The target is an anti-sigma factor antagonist from Micromonosporaceae, or possibly one domain of it, and the binder is a 75-residue minibinder.

Target sequence: MTLSITTSTLADGAVEVSPRGEIDVENAYEIREAVAAQLSAGCPVRIELNMRHVTFIDSVGISALVAAFQLAGVSGVKLVVTRPSRFAHRQLWVTGLLGLFGNPQPFEESVTA

Starting binder sequence: SRASERIREIFERFLDEFEDEISPELLAWLRRVKEVLSAEFLLRIAEDFGESGVMARAADYFRRMREEYEAEASQ

In silico complex, binder last:
Amino acid sequence: MTLSITTSTLADGAVEVSPRGEIDVENAYEIREAVAAQLSAGCPVRIELNMRHVTFIDSVGISALVAAFQLAGVSGVKLVVTRPSRFAHRQLWVTGLLGLFGNPQPFEESVTA
Amino acid sequence: SRASERIREIFERFLDEFEDEISPELLAWLRRVKEVLSAEFLLRIAEDFGESGVMARAADYFRRMREEYEAEASQ
């Protein structure tokens, strides 16, 4: 088991859901459930799925992201991906999902000059 | 393949039957990608809507379509 999920409220009233690790058939449902819990607990202005720390995701994981998007959408809440790791960005790109999730830029560790 | 063509037909019927339940952005995405993604992946996405409870009526739809497909394959 290599997935943990944290959630925080952002200053503008958005909720950030941050999975860490590998998303596969054993744990993909946790992503949808985390999003559902936030929709049930309040009225977030947006849900941001921060995929900075996602090191693996397969087709079952991608499908869970789509299900989470639908759940938020029927509640009138926009779900976007933010700061995806390069791996997660590539997986969203090859499946055509970048546009659906807000055309996120991949996370790059800044080298501060 | 004939199985992939059948799956795409099931997927297209799904989109038409449930278009009022699918969020508009997602519906537009699904209609666009059905031409470029594998039929099996599209079906997995739609089945997850039913199995996860996101669209409860979809689970029954896909159960019926799966039964029809298996019946046809055994002929």
């Amino acid at each position: 088991m290599t997935l943990s999920i944290t959630t925080s409220t952002l200053a503008d009233g958005a909720v950030e859901v941050s999975p860490r690790g590998e998303i596969d058939v054993e744990n993909a449902y946790e992503i949808r459930e985390a999003v559902a819990a936030q929709l049930s607990a309040g009225c977030p202005v947006r849900i941001e799925l921060n995929m900075r720390h996602v090191t693996f995701i397969d087709s079952v994981g991608i499908s869970a992201l789509v299900a989470a998007f639908q759940l938020a959408g029927v509640s009138g809440v926009k779900l976007v991906v933010t700061r995806p790791s390069r791996f997660a960005h590539r997986q969203l790109w090859v499946t055509g999902l970048l546009g659906l999730f807000g055309n996120p830029q991949p996370f790059e560790e800044s080298v501060t000059a | 393949s004939r199985a992939s063509e059948r799956i795409r037909e099931i997927f297209e019927r799904f989109l038409d039957e449930f278009e009022d339940e699918i969020s508009p952005e997602l519906l537009a995405w699904l209609r666009r990608v059905k031409e470029v993604l594998s039929a099996e992946f599209l079906l997995r996405i739609a089945e997850d809507f039913g199995e996860s409870g996101v669209m409860a009526r979809a689970a029954d739809y896909f159960r019926r379509m799966r039964e029809e497909y298996e019946a046809e394959a055994s002929q």

The site is mostly helical. It includes the target's stretch from Ser59 to Gly73, along with Arg32, Lys78 and several residues between Thr95 and Leu100. The binder faces it with its second and third helices, the end of its first, and nearby loops. Every structure and every effect on binding described here is a computational prediction, and none has been measured.

Each variant is built on, and compared with, the current lead, meaning the best design so far. All swaps are in the binder.

## Variant 1: position 23

With p.Ser23His in place, the binder is predicted to bind better than the starting design. In the loop before helix 2, Ser23 hydrogen bonds through its backbone to target Gln70. His23 keeps that bond and rests against target Phe69, so the ring probably helps by covering an aromatic surface that serine cannot reach. This becomes the current lead.

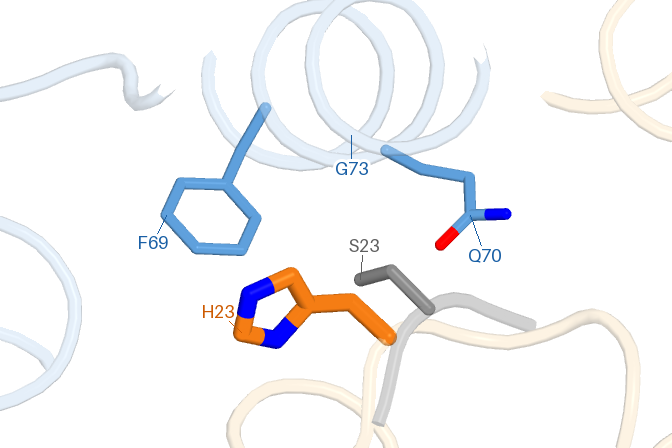
p.Ser23His beside target Phe69, Gln70 and Gly73, with the old side chain gray, the new one orange and target residues blue. Here and below, any dashes link polar atoms that lie close in one sampled model; the discussion ignores those that don't recur across predictions.

## Variant 2: position 25

Incorporating p.Glu25Ile is expected to reduce affinity sharply. This loop position trades a salt bridge with target Lys78 for nonpolar contact with target Leu100. Binder His23 gains target Gly73, but binder Trp29 loses its hydrogen bond to the target's Thr95 backbone, and binder Phe41 leaves target Ser59. The charge pair seems to matter more than the added hydrophobic contact.

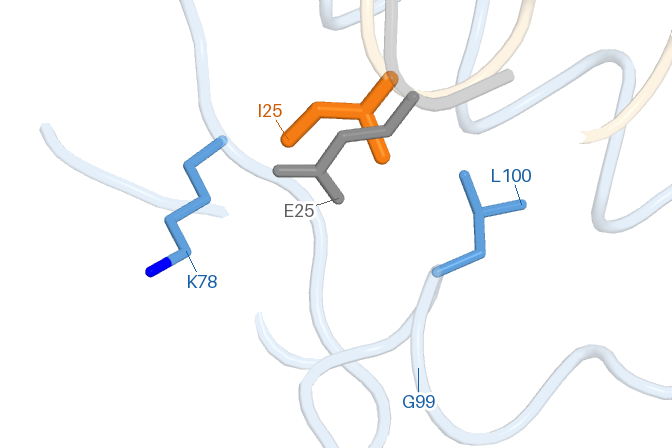
p.Glu25Ile near target Lys78 and Leu100.

## Variant 3: positions 23, 34, 36 and 48

The variant carrying p.His23Ser, p.Lys34Leu, p.Val36Glu and p.Asp48Phe has far lower predicted affinity than the current lead. It cannot be placed reliably on the target. The swaps remove the His23 ring and the Asp48 carboxylate, which pairs with target Arg32 and hydrogen bonds to target Ser63. Binder positions 34 and 36 have no consistent contacts to lose. No single swap can be blamed.

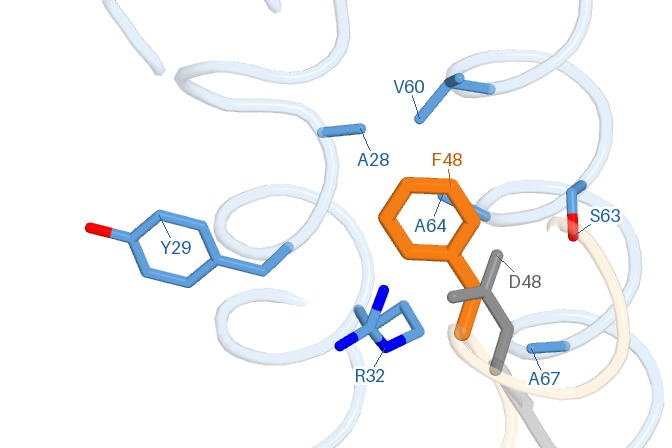
p.Asp48Phe, overlaid on the earlier design's pose, near target Arg32, Ser63 and Ala67.

## Variant 4: position 52

For p.Ser52Ile, predicted affinity is improved. Ser52, in helix 3, only grazes target Arg32, whereas Ile52 sits against target Gln70 and Leu71. The added nonpolar contact plausibly outweighs two losses: binder Glu51's salt bridge with target Arg32 and binder Val54's contact with target Leu71. Ile52 joins His23 in the current lead.

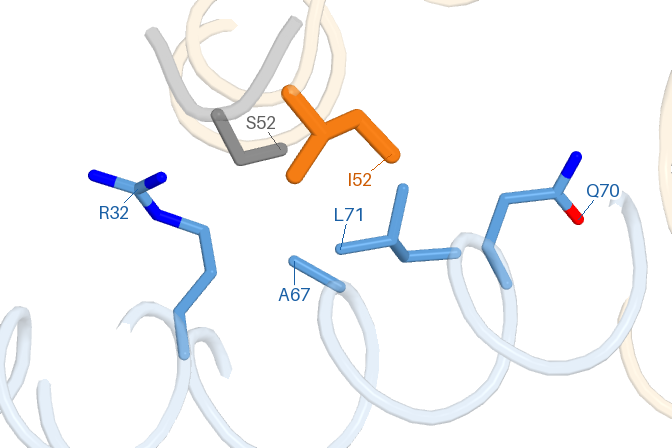
p.Ser52Ile among target Arg32, Ala67, Gln70 and Leu71.

## Variant 5: position 41

Following p.Phe41Gln, the binder is expected to bind less tightly. Phe41, in helix 3, lies across target Ser59, Ile62 and Ser63, and glutamine retains only Ser59. A flexible polar side chain is probably a poor substitute for a ring against the hydrophobic Ile62.

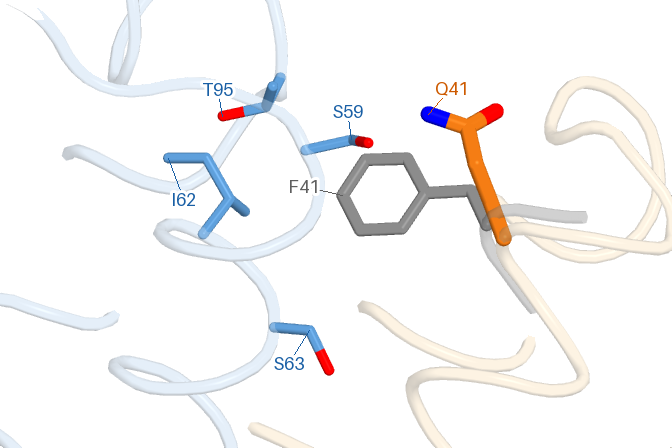
p.Phe41Gln beside target Ser59, Ile62 and Ser63.

## Variant 6: position 45

With p.Ile45Asp, the modelled binding is much worse, and no dependable pose emerges. Ile45, in helix 3, hydrogen bonds to target Ser63 through its backbone, which aspartate could also do, so that contact does not explain the result. A charge in this sheltered spot may be costly, or may unsettle the helix.

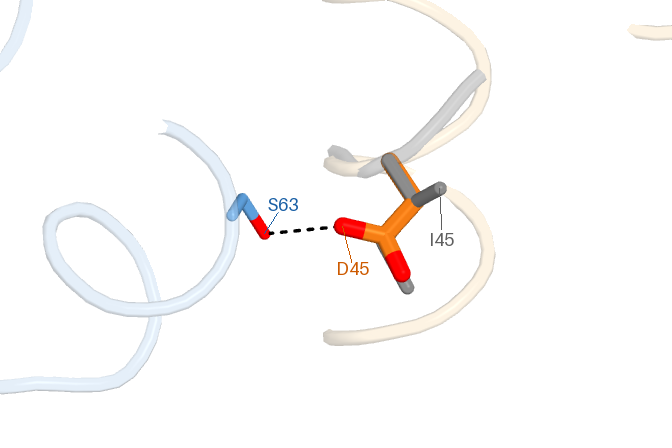
p.Ile45Asp next to target Ser63.

## Variant 7: positions 21, 45, 49 and 54

Incorporating p.Glu21Asn, p.Ile45Ser, p.Phe49Thr and p.Val54Thr is predicted to cut affinity severely, leaving the binder's position uncertain. In the current lead, Glu21 and Ile45 make backbone hydrogen bonds to target Gln70 and Ser63 respectively. Phe49 covers target Val66 and Gln70, and Val54 meets target Val74. Making three hydrophobic residues polar at once is a likely cause, though their shares cannot be separated.

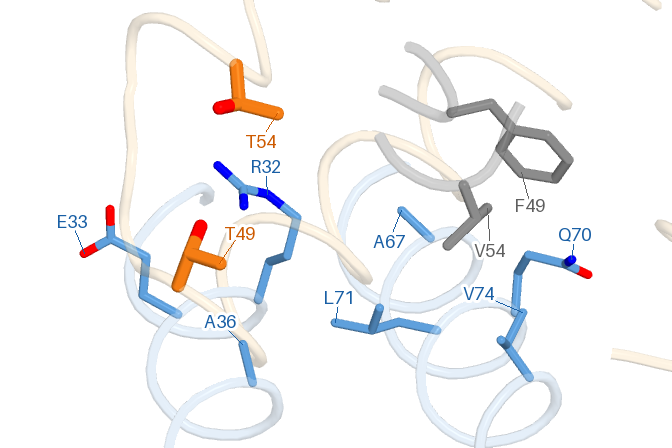
p.Phe49Thr and p.Val54Thr, overlaid on the earlier design's pose, near target Ala67, Gln70, Leu71 and Val74.

## Variant 8: positions 44 and 52

The p.Arg44Asp and p.Ile52Ser variant has lower computed affinity than the current lead. Arg44, in helix 3, lies along target Val60 and Ser63 with a backbone hydrogen bond to the latter, while Asp44 hardly reaches either. Ser52 gives up the close fit to target Gln70 and Leu71. Gains elsewhere, including binder Glu51's restored salt bridge, apparently fall short. Either swap could contribute.

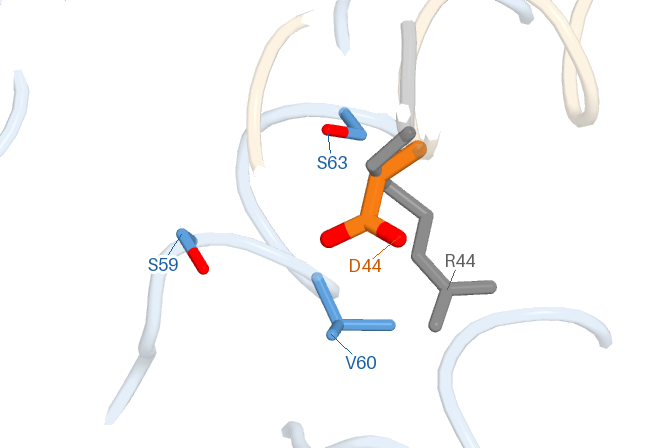
p.Arg44Asp near target Ser59, Val60 and Ser63.

## Variant 9: position 49

For p.Phe49Pro, predicted affinity is badly compromised, with no trustworthy pose. Proline removes the ring that covers target Val66 and Gln70, and it lacks the backbone NH that helix 3 needs for regular hydrogen bonding. Lost contact and a distorted helix are both plausible causes.

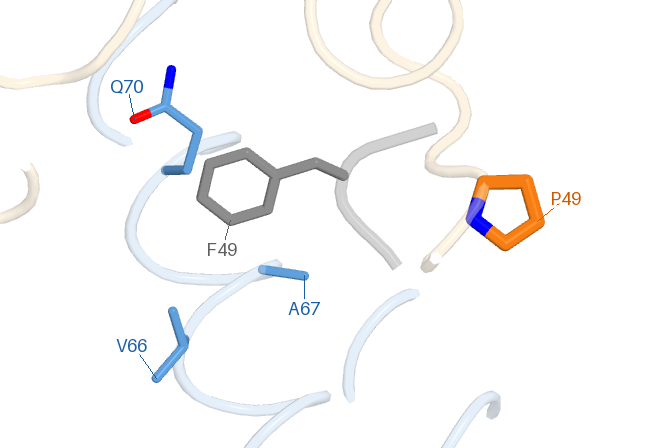
p.Phe49Pro, overlaid on the earlier design's pose, near target Val66, Ala67 and Gln70.

## Variant 10: position 48

Following p.Asp48Leu, the binder is predicted to bind far less tightly. Leucine touches target Ser63 and Ala67 but cannot replace aspartate's hydrogen bond to Ser63. Binder Arg44 and Ile45 also lose their backbone bonds to that serine, although binder Glu51 regains target Arg32. This helix 3 position, between a target hydroxyl and an arginine, seems to need a polar group.

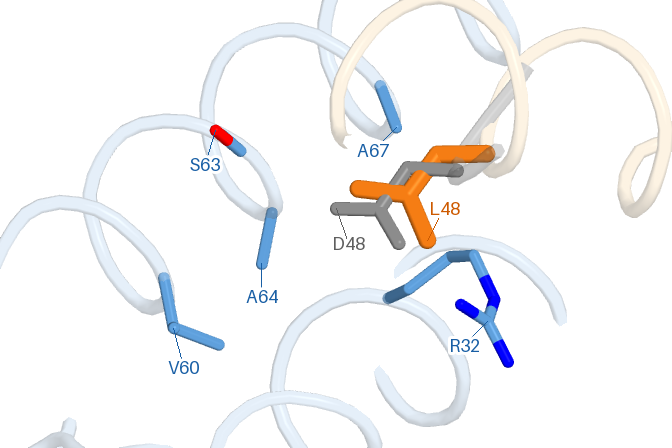
p.Asp48Leu among target Arg32, Ser63 and Ala67.

## Variant 11: position 44

With p.Arg44Asn, the binder plausibly binds worse, according to the prediction. Asparagine keeps the backbone hydrogen bond to target Ser63 but loses arginine's snug contact with target Val60 and Ser63. That uncovered surface may account for the decline.

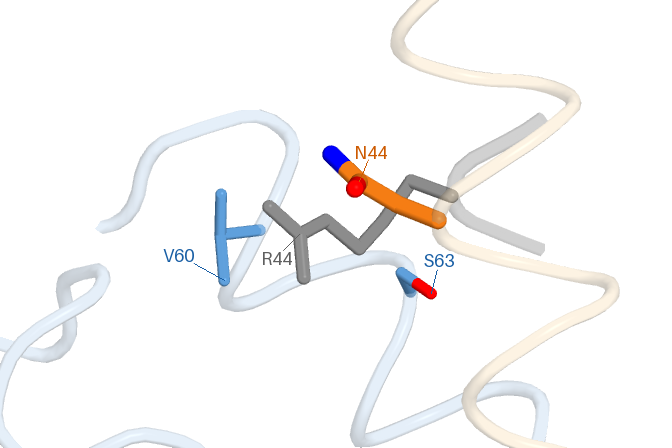
p.Arg44Asn beside target Val60 and Ser63.

## Variant 12: position 44

Incorporating p.Arg44His is expected to leave affinity about the same. Histidine preserves both the contact with target Val60 and the backbone bond to target Ser63, while binder Asp48 comes to rest against target Arg32. Set beside the asparagine result, this suggests that reaching Val60 matters more than carrying a positive charge. The current lead keeps Arg44.

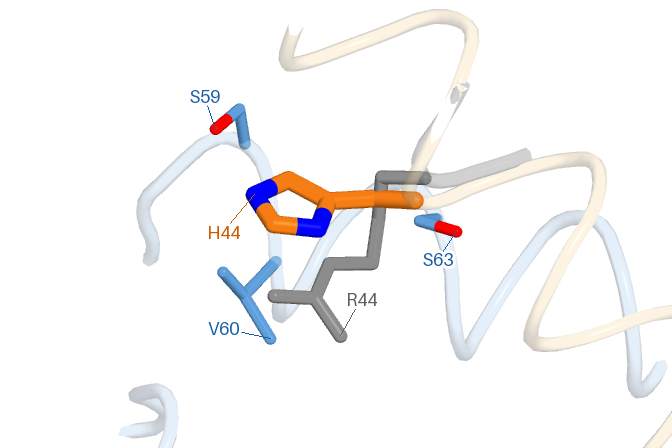
p.Arg44His near target Ser59, Val60 and Ser63.

## Variant 13: position 48

The p.Asp48Gln variant's predicted affinity is higher than the current lead's. Where aspartate hydrogen bonds to target Ser63, the longer glutamine bonds to target Arg32 and lies against Ser63 and Ala64. Binder Phe41 gains target Thr95, while binder Arg44 loses its backbone bond to target Ser63. A neutral amide may suit this spot by staying polar without the cost of shielding a charge from water. Gln48 is carried forward.

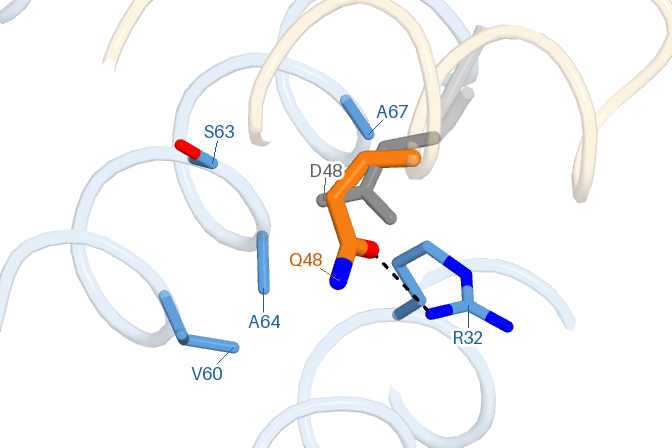
p.Asp48Gln among target Arg32, Ser63 and Ala64.

## Variant 14: positions 28 and 44

For p.Ala28Pro together with p.Arg44Asp, computed affinity is improved. Position 28, in helix 2, makes no consistent target contact before or after. Asp44 holds on to target Val60 and adds a hydrogen bond to target Ser59, while the binder's own Arg32 loses its bond to the target's Gly96 backbone.

Aspartate makes neither close contact in variant 8, so its fit seems to depend on the surrounding sequence, which now includes Gln48 and retains Ile52. Proline could also act indirectly, and neither swap can take sole credit. Both enter the current lead.

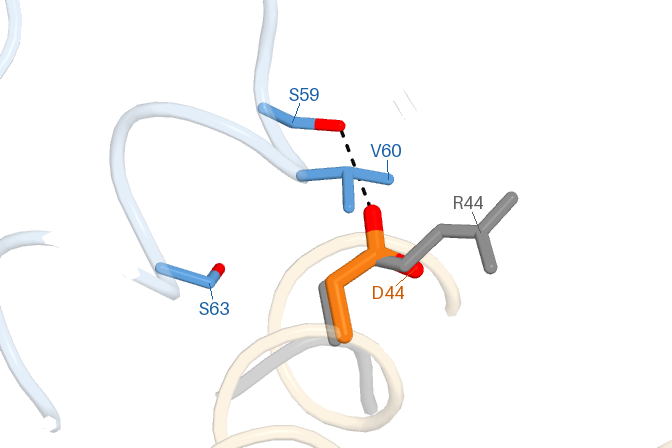
p.Arg44Asp beside target Ser59, Val60 and Ser63.

## Variant 15: position 48

Following p.Gln48Ser, the binder is expected to bind about as tightly as the current lead. Serine touches only target Ser63, giving up target Ala64 and the hydrogen bond to target Arg32. Among several shifts elsewhere, binder Glu51 forms a salt bridge with that arginine, which may compensate. Neutral polarity seems more important here than any one bond. Gln48 stays.

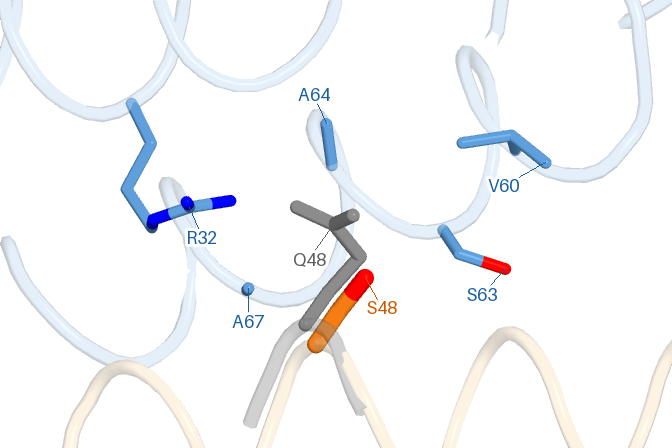
p.Gln48Ser near target Arg32, Ser63 and Ala64.

## Variant 16: positions 21, 22, 25 and 41

With p.Glu21Asp, p.Ile22Thr, p.Glu25Lys and p.Phe41Asp in place, predicted binding is far worse. Binder positions 21 and 22 relate to target Gln70 much as before. Lys25, however, replaces the salt bridge to target Lys78 with a like charge. Asp41 hydrogen bonds to target Ser59 but abandons Ile62 and Thr95, and binder residues 44 and 45 lose contacts too. Variants 2 and 5 make positions 25 and 41 the likeliest causes, without isolating either swap.

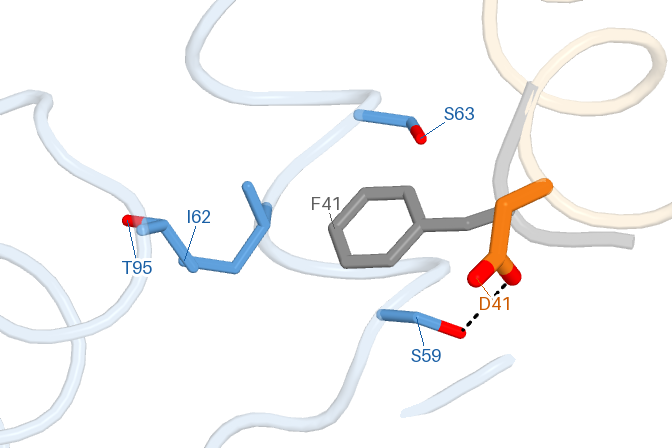
p.Phe41Asp near target Ser59, Ile62 and Thr95.

## Variant 17: position 74

Incorporating p.Ser74Ala is predicted to make little difference to affinity. This helix 4 position has no consistent target contact with either side chain, which fits the outcome. The current lead is unchanged.

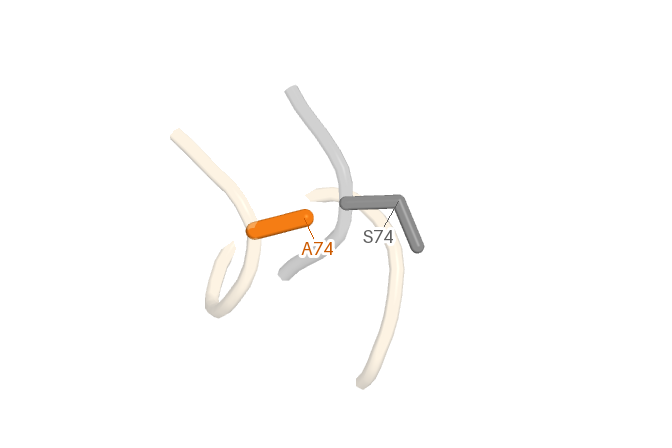
p.Ser74Ala, with no target residue close enough to be drawn.

## Variant 18: positions 52, 54, 55 and 68

The variant combining p.Ile52Ser, p.Val54Ser, p.Met55Phe and p.Glu68Ala has higher modelled affinity than the current lead. The two serines surrender close contact with target Ala67, Gln70, Leu71 and Val74. In the loop after helix 3, Phe55 settles against target Gln70, which methionine only brushes. Binder Glu51 gains a salt bridge and a backbone hydrogen bond to target Arg32, and binder Ile45 moves against target Ser63. Position 68, in helix 4, stays clear of the target.

The new ring and the Arg32 bonds may offset the loss of Ile52, which helps in variant 4, but only the combination is tested. All four swaps are carried forward.

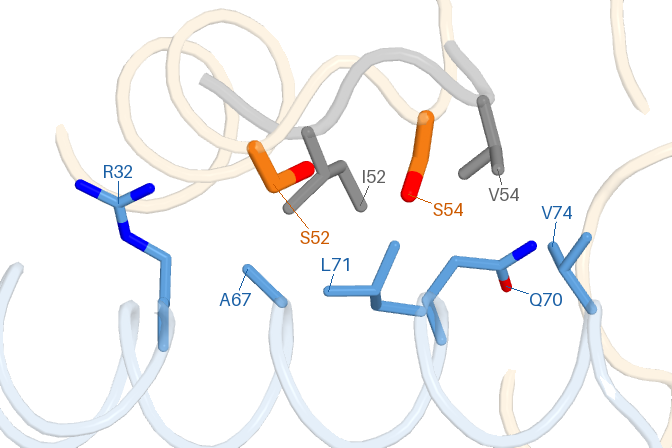
p.Ile52Ser and p.Val54Ser near target Arg32, Gln70, Leu71 and Val74.

## Variant 19: position 52

For p.Ser52Ala, predicted affinity is essentially unaltered. Both small side chains only skim target Arg32, Ala67 and Leu71, so the hydroxyl appears to add little. Ser52 stays.

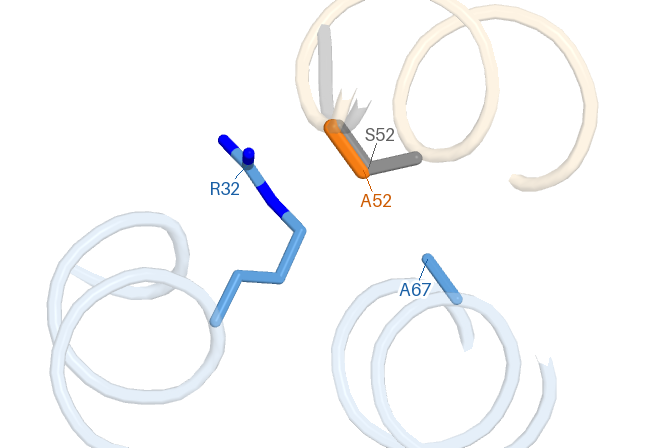
p.Ser52Ala near target Arg32 and Ala67.

## The final design and its site

The best design overall is variant 18. It differs from the start by p.Ser23His, p.Ala28Pro, p.Arg44Asp, p.Asp48Gln, p.Val54Ser, p.Met55Phe and p.Glu68Ala. It is predicted to bind far better than the starting design, and its interface is modelled with confidence.

Final binder sequence: SRASERIREIFERFLDEFEDEIHPELLPWLRRVKEVLSAEFLLDIAEQFGESGSFARAADYFRRMREAYEAEASQ

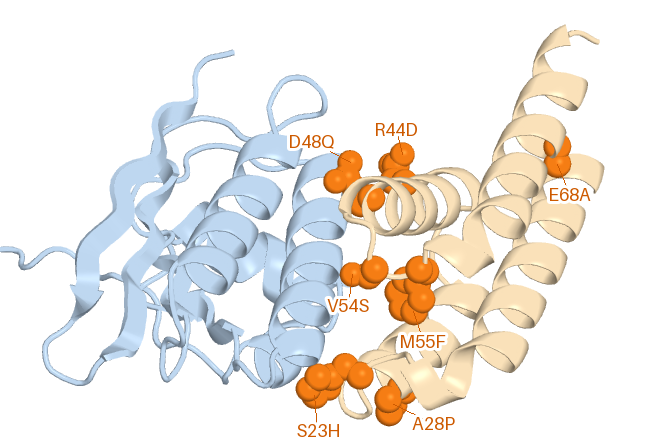
The whole final complex, with the target pale blue, the binder pale orange and side chains that differ from the start shown as orange spheres.

The predictions favor a hydrophobic center: binder Phe41 over target Ile62, Ile45 at target Ser63, and Phe49 over target Val66, Ala67 and Gln70. Binder Leu26 and Trp29 cover target Val66, Leu97 and Leu100 between them, although neither is varied here.

Around that center, they favor a histidine ring at binder position 23 against target Phe69, and an acid at 25 facing target Lys78. Position 48 does best with a neutral polar residue, either glutamine or serine. Position 44 seems to need contact with target Val60, which arginine, histidine or, in a suitable setting, aspartate can supply. Near target Gln70 and Leu71, isoleucine at 52 helps, but a small residue also serves in the combination that includes Phe55 and has Glu51 paired with target Arg32.

The predictions argue against polar replacements for Phe41 or Ile45, proline at 49, a bulky hydrophobic residue at 48, and giving up the negative charge at 25.